A nanobody against the small ribosomal subunit protein bS6m

The surface that this nanobody covered on bS6m, a small ribosomal subunit protein from Saccharomycetales, consisted of one face of a helix, a neighboring strand and a few loop residues. Lysines and arginines gave it a positive character, with valines and isoleucines lying among them.

Target sequence: MLYELVAIARVTNPSVVTTEAKAVASTIGKLIIQNRGVVRQIKSIRVGNLPKVMTKDQEQHFQGCKFMMLFDSSTGVQSEILRTLKADPRVIRSMITKVTDKRLAAESSLDKSSK

Starting nanobody sequence: QVQLQESGGGLVQAGGSLRLSCTTSGFVLSTLTDSWFRQAPGEEREFVGAIYWDDGDTDYADSVKGRFTISRDNAKNTFYLQMNSLKTEDTAVYYCARLIELSPDYMRTVWGQGTQVTVSS

Computed backbone of the complex, before any changes:
Amino acid sequence: MLYELVAIARVTNPSVVTTEAKAVASTIGKLIIQNRGVVRQIKSIRVGNLPKVMTKDQEQHFQGCKFMMLFDSSTGVQSEILRTLKADPRVIRSMITKVTDKRLAAESSLDKSSK
Amino acid sequence: QVQLQESGGGLVQAGGSLRLSCTTSGFVLSTLTDSWFRQAPGEEREFVGAIYWDDGDTDYADSVKGRFTISRDNAKNTFYLQMNSLKTEDTAVYYCARLIELSPDYMRTVWGQGTQVTVSS
């Protein structure tokens, strides 16, 4: 199954705004690979002021570092990834969506296995 | 444009050994993870193993643990799959994959075209 993760990581040091996002992405990437998944892409999206104040674990955040990850996994592994993200204090928001767009699936099928 | 090419595949008798190589061409800022996958006819692609460049840790599928070893040559952007004690169920097309950094904010997995490994009894 192809999934898209969109996450907003916290920014604790404005001089190194992507550090926590990259640490989260590394943690999730290892979980995917360890559970027979594939990480296809990671886009490290720039930090910015959030369009509204976001609260996580009763802490308010005004900035975040958004990133996207495109990956293949089982539904069970996808659910475990989401649980891991919700428990991670570095993650303000996370959402995983099943990708059904054949255009995105075709781009990733530079993977020659299916033909 | 980054491309991977597997080499070292072929026909081998059960109990034998093969070493696969994965060679990268093109510009890469860095490499984060190197992995091997395989696919038998009519089957889904199966994870074989991975090496993580940040700490040198490795993971293997249970079906190959103790028989297969991944190694790397940091200076050559090359990594290997040593396959020992081969079984007929190891017959598959083997793919290498690299999670590479193309720019400071963009990483992706690049795949090889595959190399056939056939294990006969």

All structures and outcomes described here were computed, and none was checked by experiment. Residues are numbered sequentially along each chain, without an antibody numbering scheme.

In the starting model, the nanobody's first two binding loops, CDR1 and CDR2, faced the target helix at Ile33 and Lys30. The third, CDR3, ran alongside the target strand from Val39 to Ser44. Each mutant was made from, and compared with, the best design up to that point, called the template.

Replacing Asp57 with Asn in CDR2 gave a better predicted binder. The aspartate had only grazed target Lys30, and the asparagine made no consistent contact with the target. The contacts did not explain why removing a negative charge here should help. This mutant became the template.

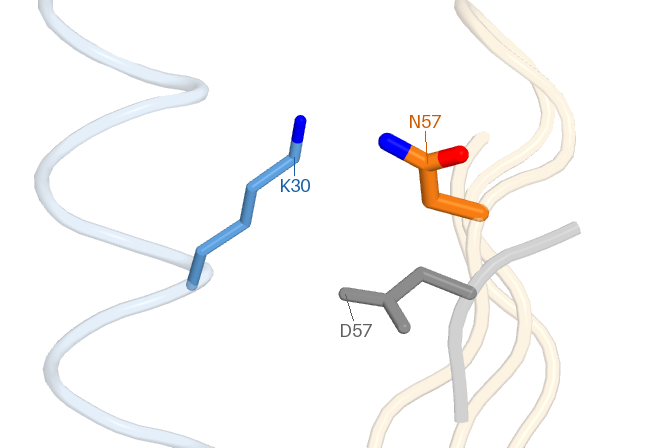
Asp57 to Asn near target Lys30, with the old side chain gray, the new one orange and the target blue. Only one of the repeated predictions is pictured each time, with dashes for its possible hydrogen bonds; the text goes by what most predictions agree on, which may be fewer bonds.

Thr109 to Glu, in CDR3, ranked far lower. The threonine had hydrogen bonded to the backbone of target Val39, while its own backbone paired with that of target Arg40. The mutant could not be placed reliably on the target. A long, charged side chain probably fitted badly so close to the strand, and Thr109 stayed.

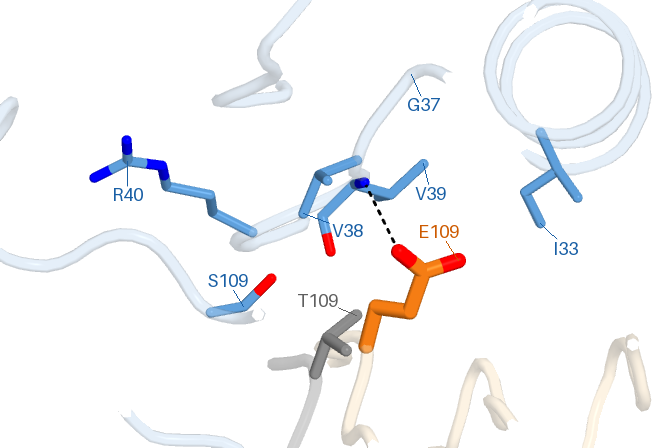
Thr109 to Glu, with target residues including Val38, Val39 and Arg40.

The calculation strongly disfavored Leu99 to Asn, also in CDR3. Leucine had rested against target Val39, a pairing of nonpolar side chains, and no dependable binding arrangement emerged without it. Asparagine is not much smaller, so its polarity was the likelier problem: an amide gives up water to approach a valine side chain and gets no hydrogen bond in return.

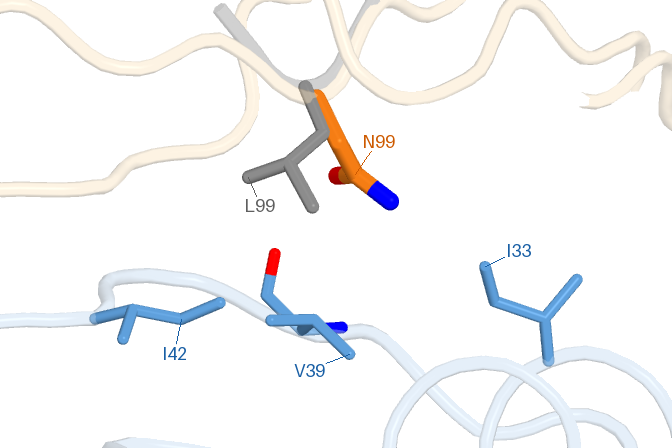
Leu99 to Asn, laid onto the earlier design's pose beside target Ile33, Val39 and Ile42.

In CDR2, Tyr52 to Ser was predicted to be harmful. The tyrosine had lain against target Lys30, whose long hydrocarbon stem offered a surface for an aromatic ring. With serine, the nanobody's position was uncertain. Serine kept a hydroxyl but lacked the ring, suggesting that the ring was the useful part.

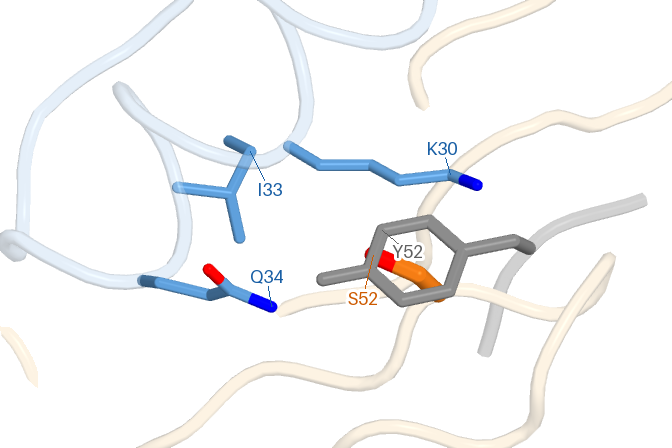
Tyr52 to Ser beside target Lys30, Ile33 and Gln34.

Tyr106 to Glu, in CDR3, produced a much poorer predicted binder. The tyrosine had covered target Gln41 and Lys43, which projected from the same side of the strand. Glutamate might look like a natural partner for that lysine, but the mutant had no well-defined placement. A possible charge pair apparently could not substitute for the broad surface of a ring.

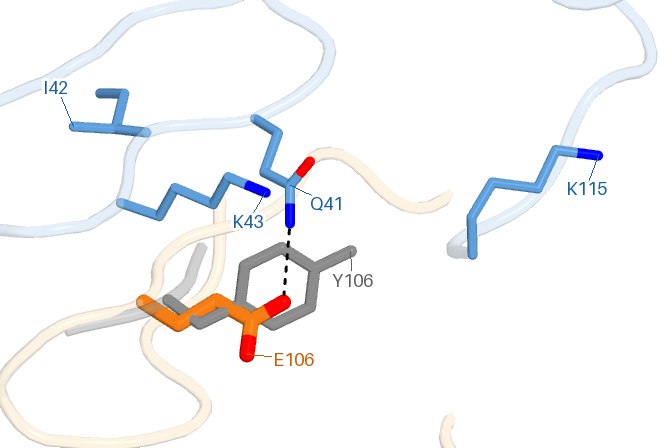
Tyr106 to Glu with target Gln41, Ile42, Lys43 and Lys115.

Tyr106 to Ile also ranked lower than the template, though less severely. Again the complex was too uncertain to show what replaced the contacts with target Gln41 and Lys43. Nonpolar bulk seemed preferable to a negative charge, but a short, branched side chain probably could not span these residues as tyrosine did. The template kept Tyr106.

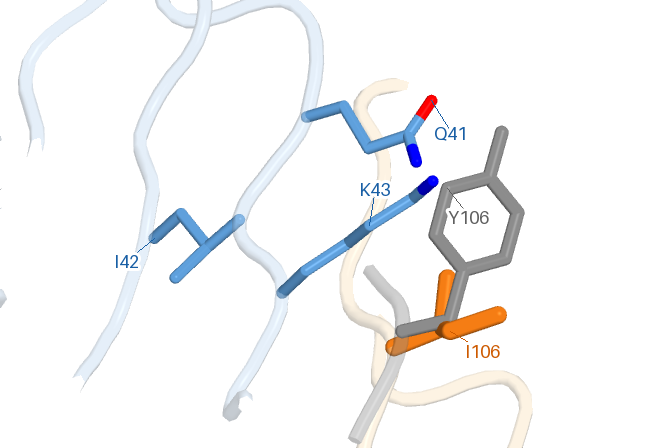
Tyr106 to Ile with target Gln41, Ile42 and Lys43.

Tyr52 to Phe was computed to be highly favorable and was carried forward. Where tyrosine had leaned on target Lys30 alone, phenylalanine also reached Ile33 and Gln34. Elsewhere, binder Tyr106 gained a hydrogen bond to target Gln41, and binder Asp59 lost its contact with target Gln34. Read alongside the serine mutant, this suggested that the helix suited a ring, and that shedding the hydroxyl let the ring settle against a more nonpolar patch.

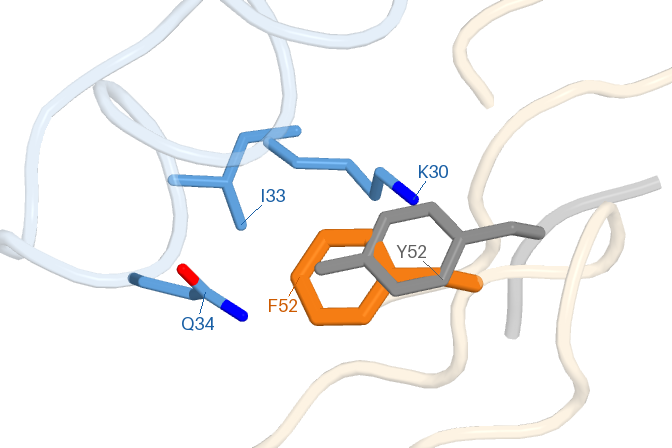
Tyr52 to Phe beside target Lys30, Ile33 and Gln34.

Thr33 to Ala, in CDR1, was predicted to be helpful and joined Asn57 and Phe52 in the template. Threonine had pressed against target Ile33, which alanine only brushed. However, binder Leu32 now met target Ser26, and binder Tyr60 and Pro104 gained backbone hydrogen bonds to target Arg36 and Lys22, respectively. A hydrogen bond from binder Asp54 to target Ser26 was lost. The smaller side chain may have allowed the whole nanobody to seat itself better.

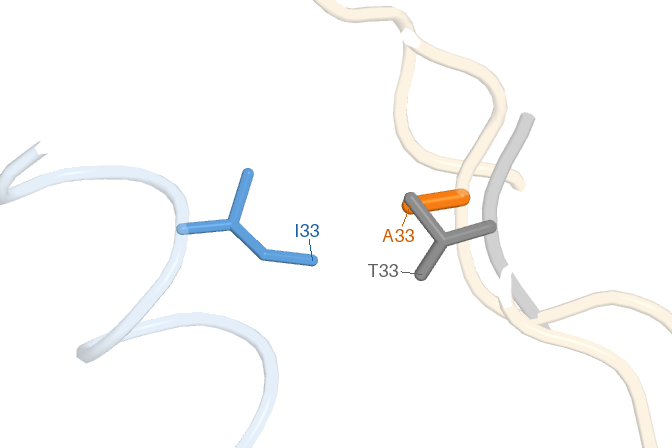
Binder Thr33 to Ala next to target Ile33.

Leu99 to Asp ranked far below this new template. Leucine's contact with target Val39 gave way to a complex that could not be modelled with confidence. Burying a charge against a valine is generally costly, and the similar result with asparagine pointed to a need for nonpolar character at this position.

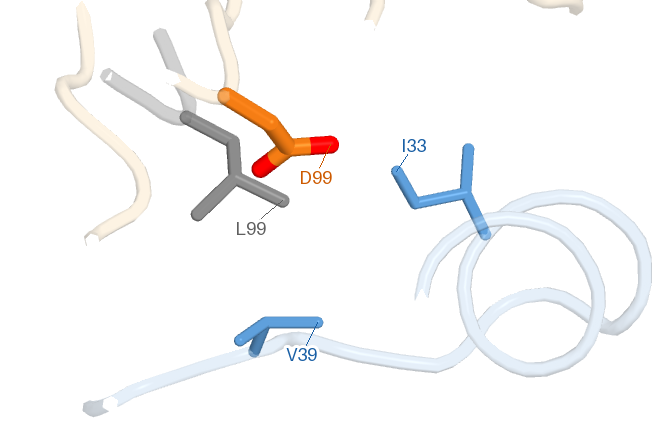
Leu99 to Asp near target Ile33 and Val39.

Met107 to Glu, in CDR3, was predicted to be very harmful. Both residues paired their backbone with target Ile42 and lay against it, so the local contacts looked unchanged. The losses came elsewhere: binder Leu32 left target Ser26, binder Asp54 stopped packing against target Lys30, and binder Tyr106 lost its hydrogen bond to target Gln41. A carboxylate beside isoleucine was plausibly a poor match that unsettled the wider interface.

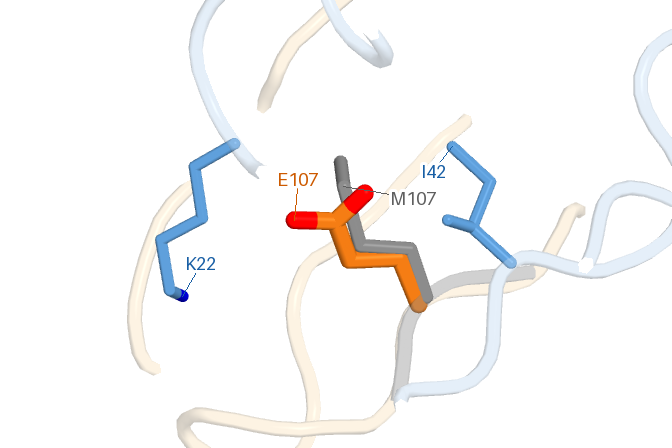
Met107 to Glu with target Lys22 and Ile42.

Thr109 to Val made a poorer predicted binder. Valine preserved the backbone pairing with target Arg40 and rested against that residue, but the hydrogen bond to the backbone of target Val39 disappeared, as did the one between binder Tyr106 and target Gln41. Valine has nearly the shape of threonine, with a methyl in place of the hydroxyl. The comparison therefore suggested that the hydroxyl mattered, while the larger penalty for glutamate implied that size or charge mattered too.

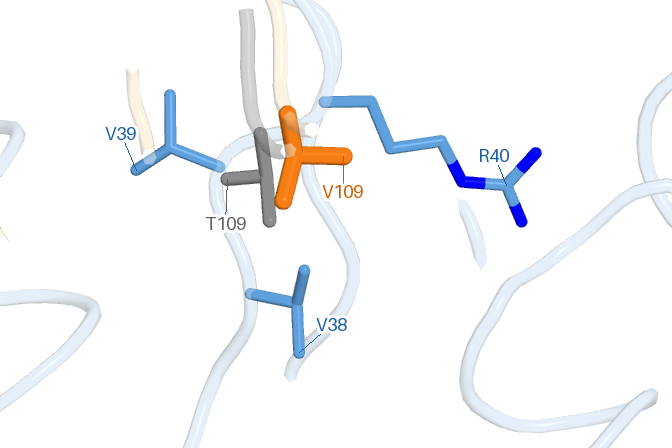
Thr109 to Val alongside target Val38, Val39 and Arg40.

Arg108 to Gln, in CDR3, left the ranking about where it was. Glutamine lay against target Gln41 just as arginine had. Removing a positive charge near a positive surface might have been expected to help, but this charge seemed to matter little. The template kept its arginine.

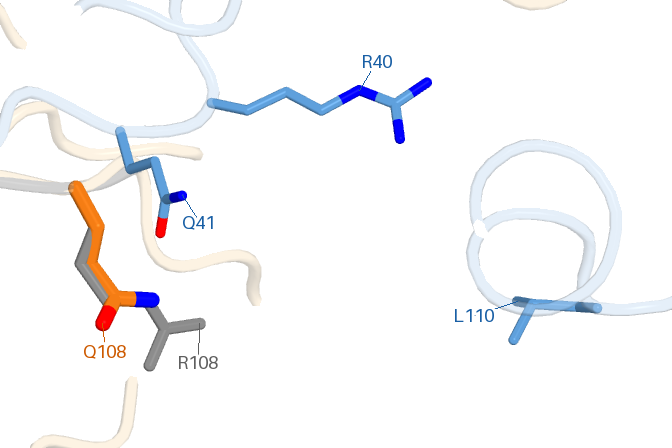
Arg108 to Gln near target Arg40, Gln41 and Leu110.

In CDR1, Leu32 to Trp was computed to be neutral and was not adopted. Leucine had touched target Ser26, and the larger tryptophan extended to Ala25 and Ile42 as well. Meanwhile, binder Asp54 lost its packing against target Lys30, which may have offset the gain. Covering more of the target did not in itself improve the prediction.

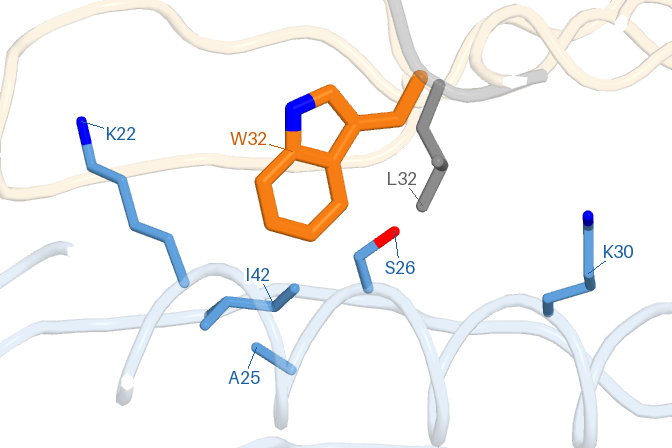
Leu32 to Trp, with target residues including Ala25, Ser26 and Ile42.

Arg108 to Gly was predicted to be harmless, with no gain to carry forward. Arginine's contact with target Gln41 dwindled to a glancing approach to Arg40 and Gln41. Side chains along a strand point in alternating directions, which may explain how this one could be dispensable while its neighbors, Met107 and Thr109, were sensitive to replacement.

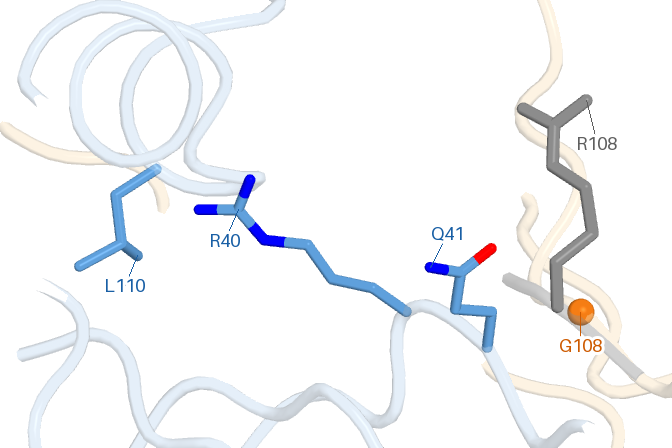
Arg108 to Gly near target Arg40, Gln41 and Leu110.

The calculation neither favored nor disfavored Glu101 to Gln in CDR3. Glutamate had formed a salt bridge with target Lys22, whereas glutamine found no lasting partner. Binder Pro104 also lost its backbone hydrogen bond to that lysine, and binder Asp54 no longer packed against target Lys30. Surface salt bridges often contribute little because water stabilizes the separated charges well, and that may have applied here.

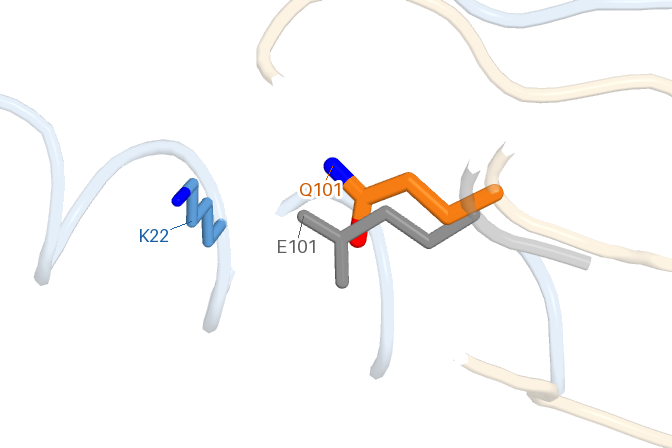
Glu101 to Gln beside target Lys22.

Arg108 to Lys ranked about level with the template. Lysine retained both the positive charge and the contact with target Gln41. Together with the glutamine and glycine mutants, this suggested a position with little preference for length or charge.

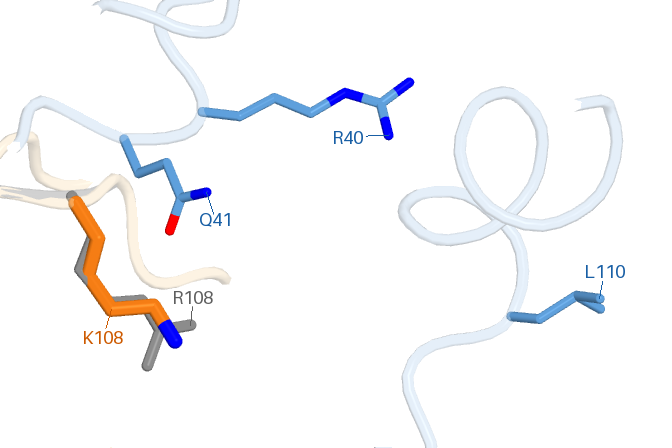
Arg108 to Lys near target Arg40, Gln41 and Leu110.

Glu101 to Ala was likewise predicted to be harmless, and the template stayed as it was. Target Lys22 lost both its salt bridge to this position and its hydrogen bond to the backbone of binder Pro104. Since alanine fared much as glutamine had, neither interaction appeared essential.

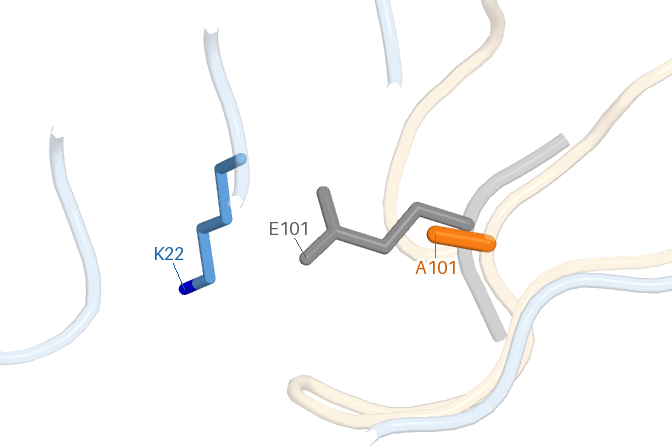
Glu101 to Ala beside target Lys22.

The best design of the series combined Thr33 to Ala, Tyr52 to Phe and Asp57 to Asn. It ranked far higher than the starting nanobody, and its interface was predicted with confidence.

Final nanobody sequence: QVQLQESGGGLVQAGGSLRLSCTTSGFVLSTLADSWFRQAPGEEREFVGAIFWDDGNTDYADSVKGRFTISRDNAKNTFYLQMNSLKTEDTAVYYCARLIELSPDYMRTVWGQGTQVTVSS

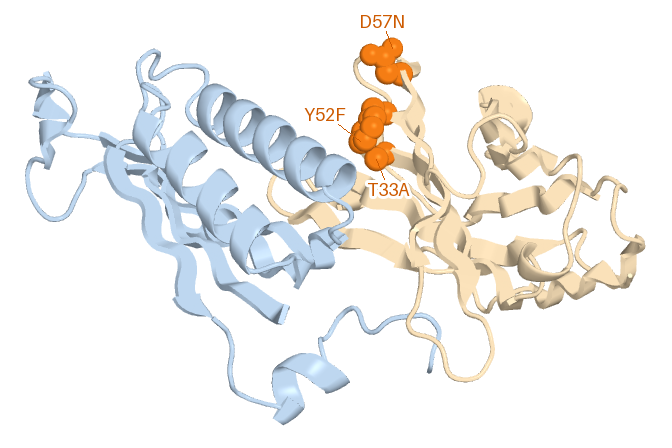
The whole final complex, with the target pale blue, the binder pale orange and the side chains that differ from the start as orange spheres.

Overall, the predictions favored a binder whose CDR3 paired backbone to backbone with the target strand at Arg40, Ile42 and Ser44, supported by well-matched side chains. These were nonpolar Leu99 and Met107 against target Val39 and Ile42, aromatic Tyr106 across target Gln41 and Lys43, and Thr109 offering a hydroxyl to the backbone of target Val39. Against the helix, they favored a ring without a hydroxyl at binder position 52, a small residue at 33 and a neutral amide at 57. Binder positions 32, 101 and 108 tolerated every replacement tried.

The predictions disfavored removing the rings at 52 and 106, making 99 polar, or taking the hydroxyl from 109. Despite the target's positive surface, they also strongly disfavored acids at 99, 106, 107 and 109. The best model paired binder Asp54 and Asp55 with target Lys30, and binder Asp59 with target Arg36, while keeping those sensitive CDR3 positions uncharged.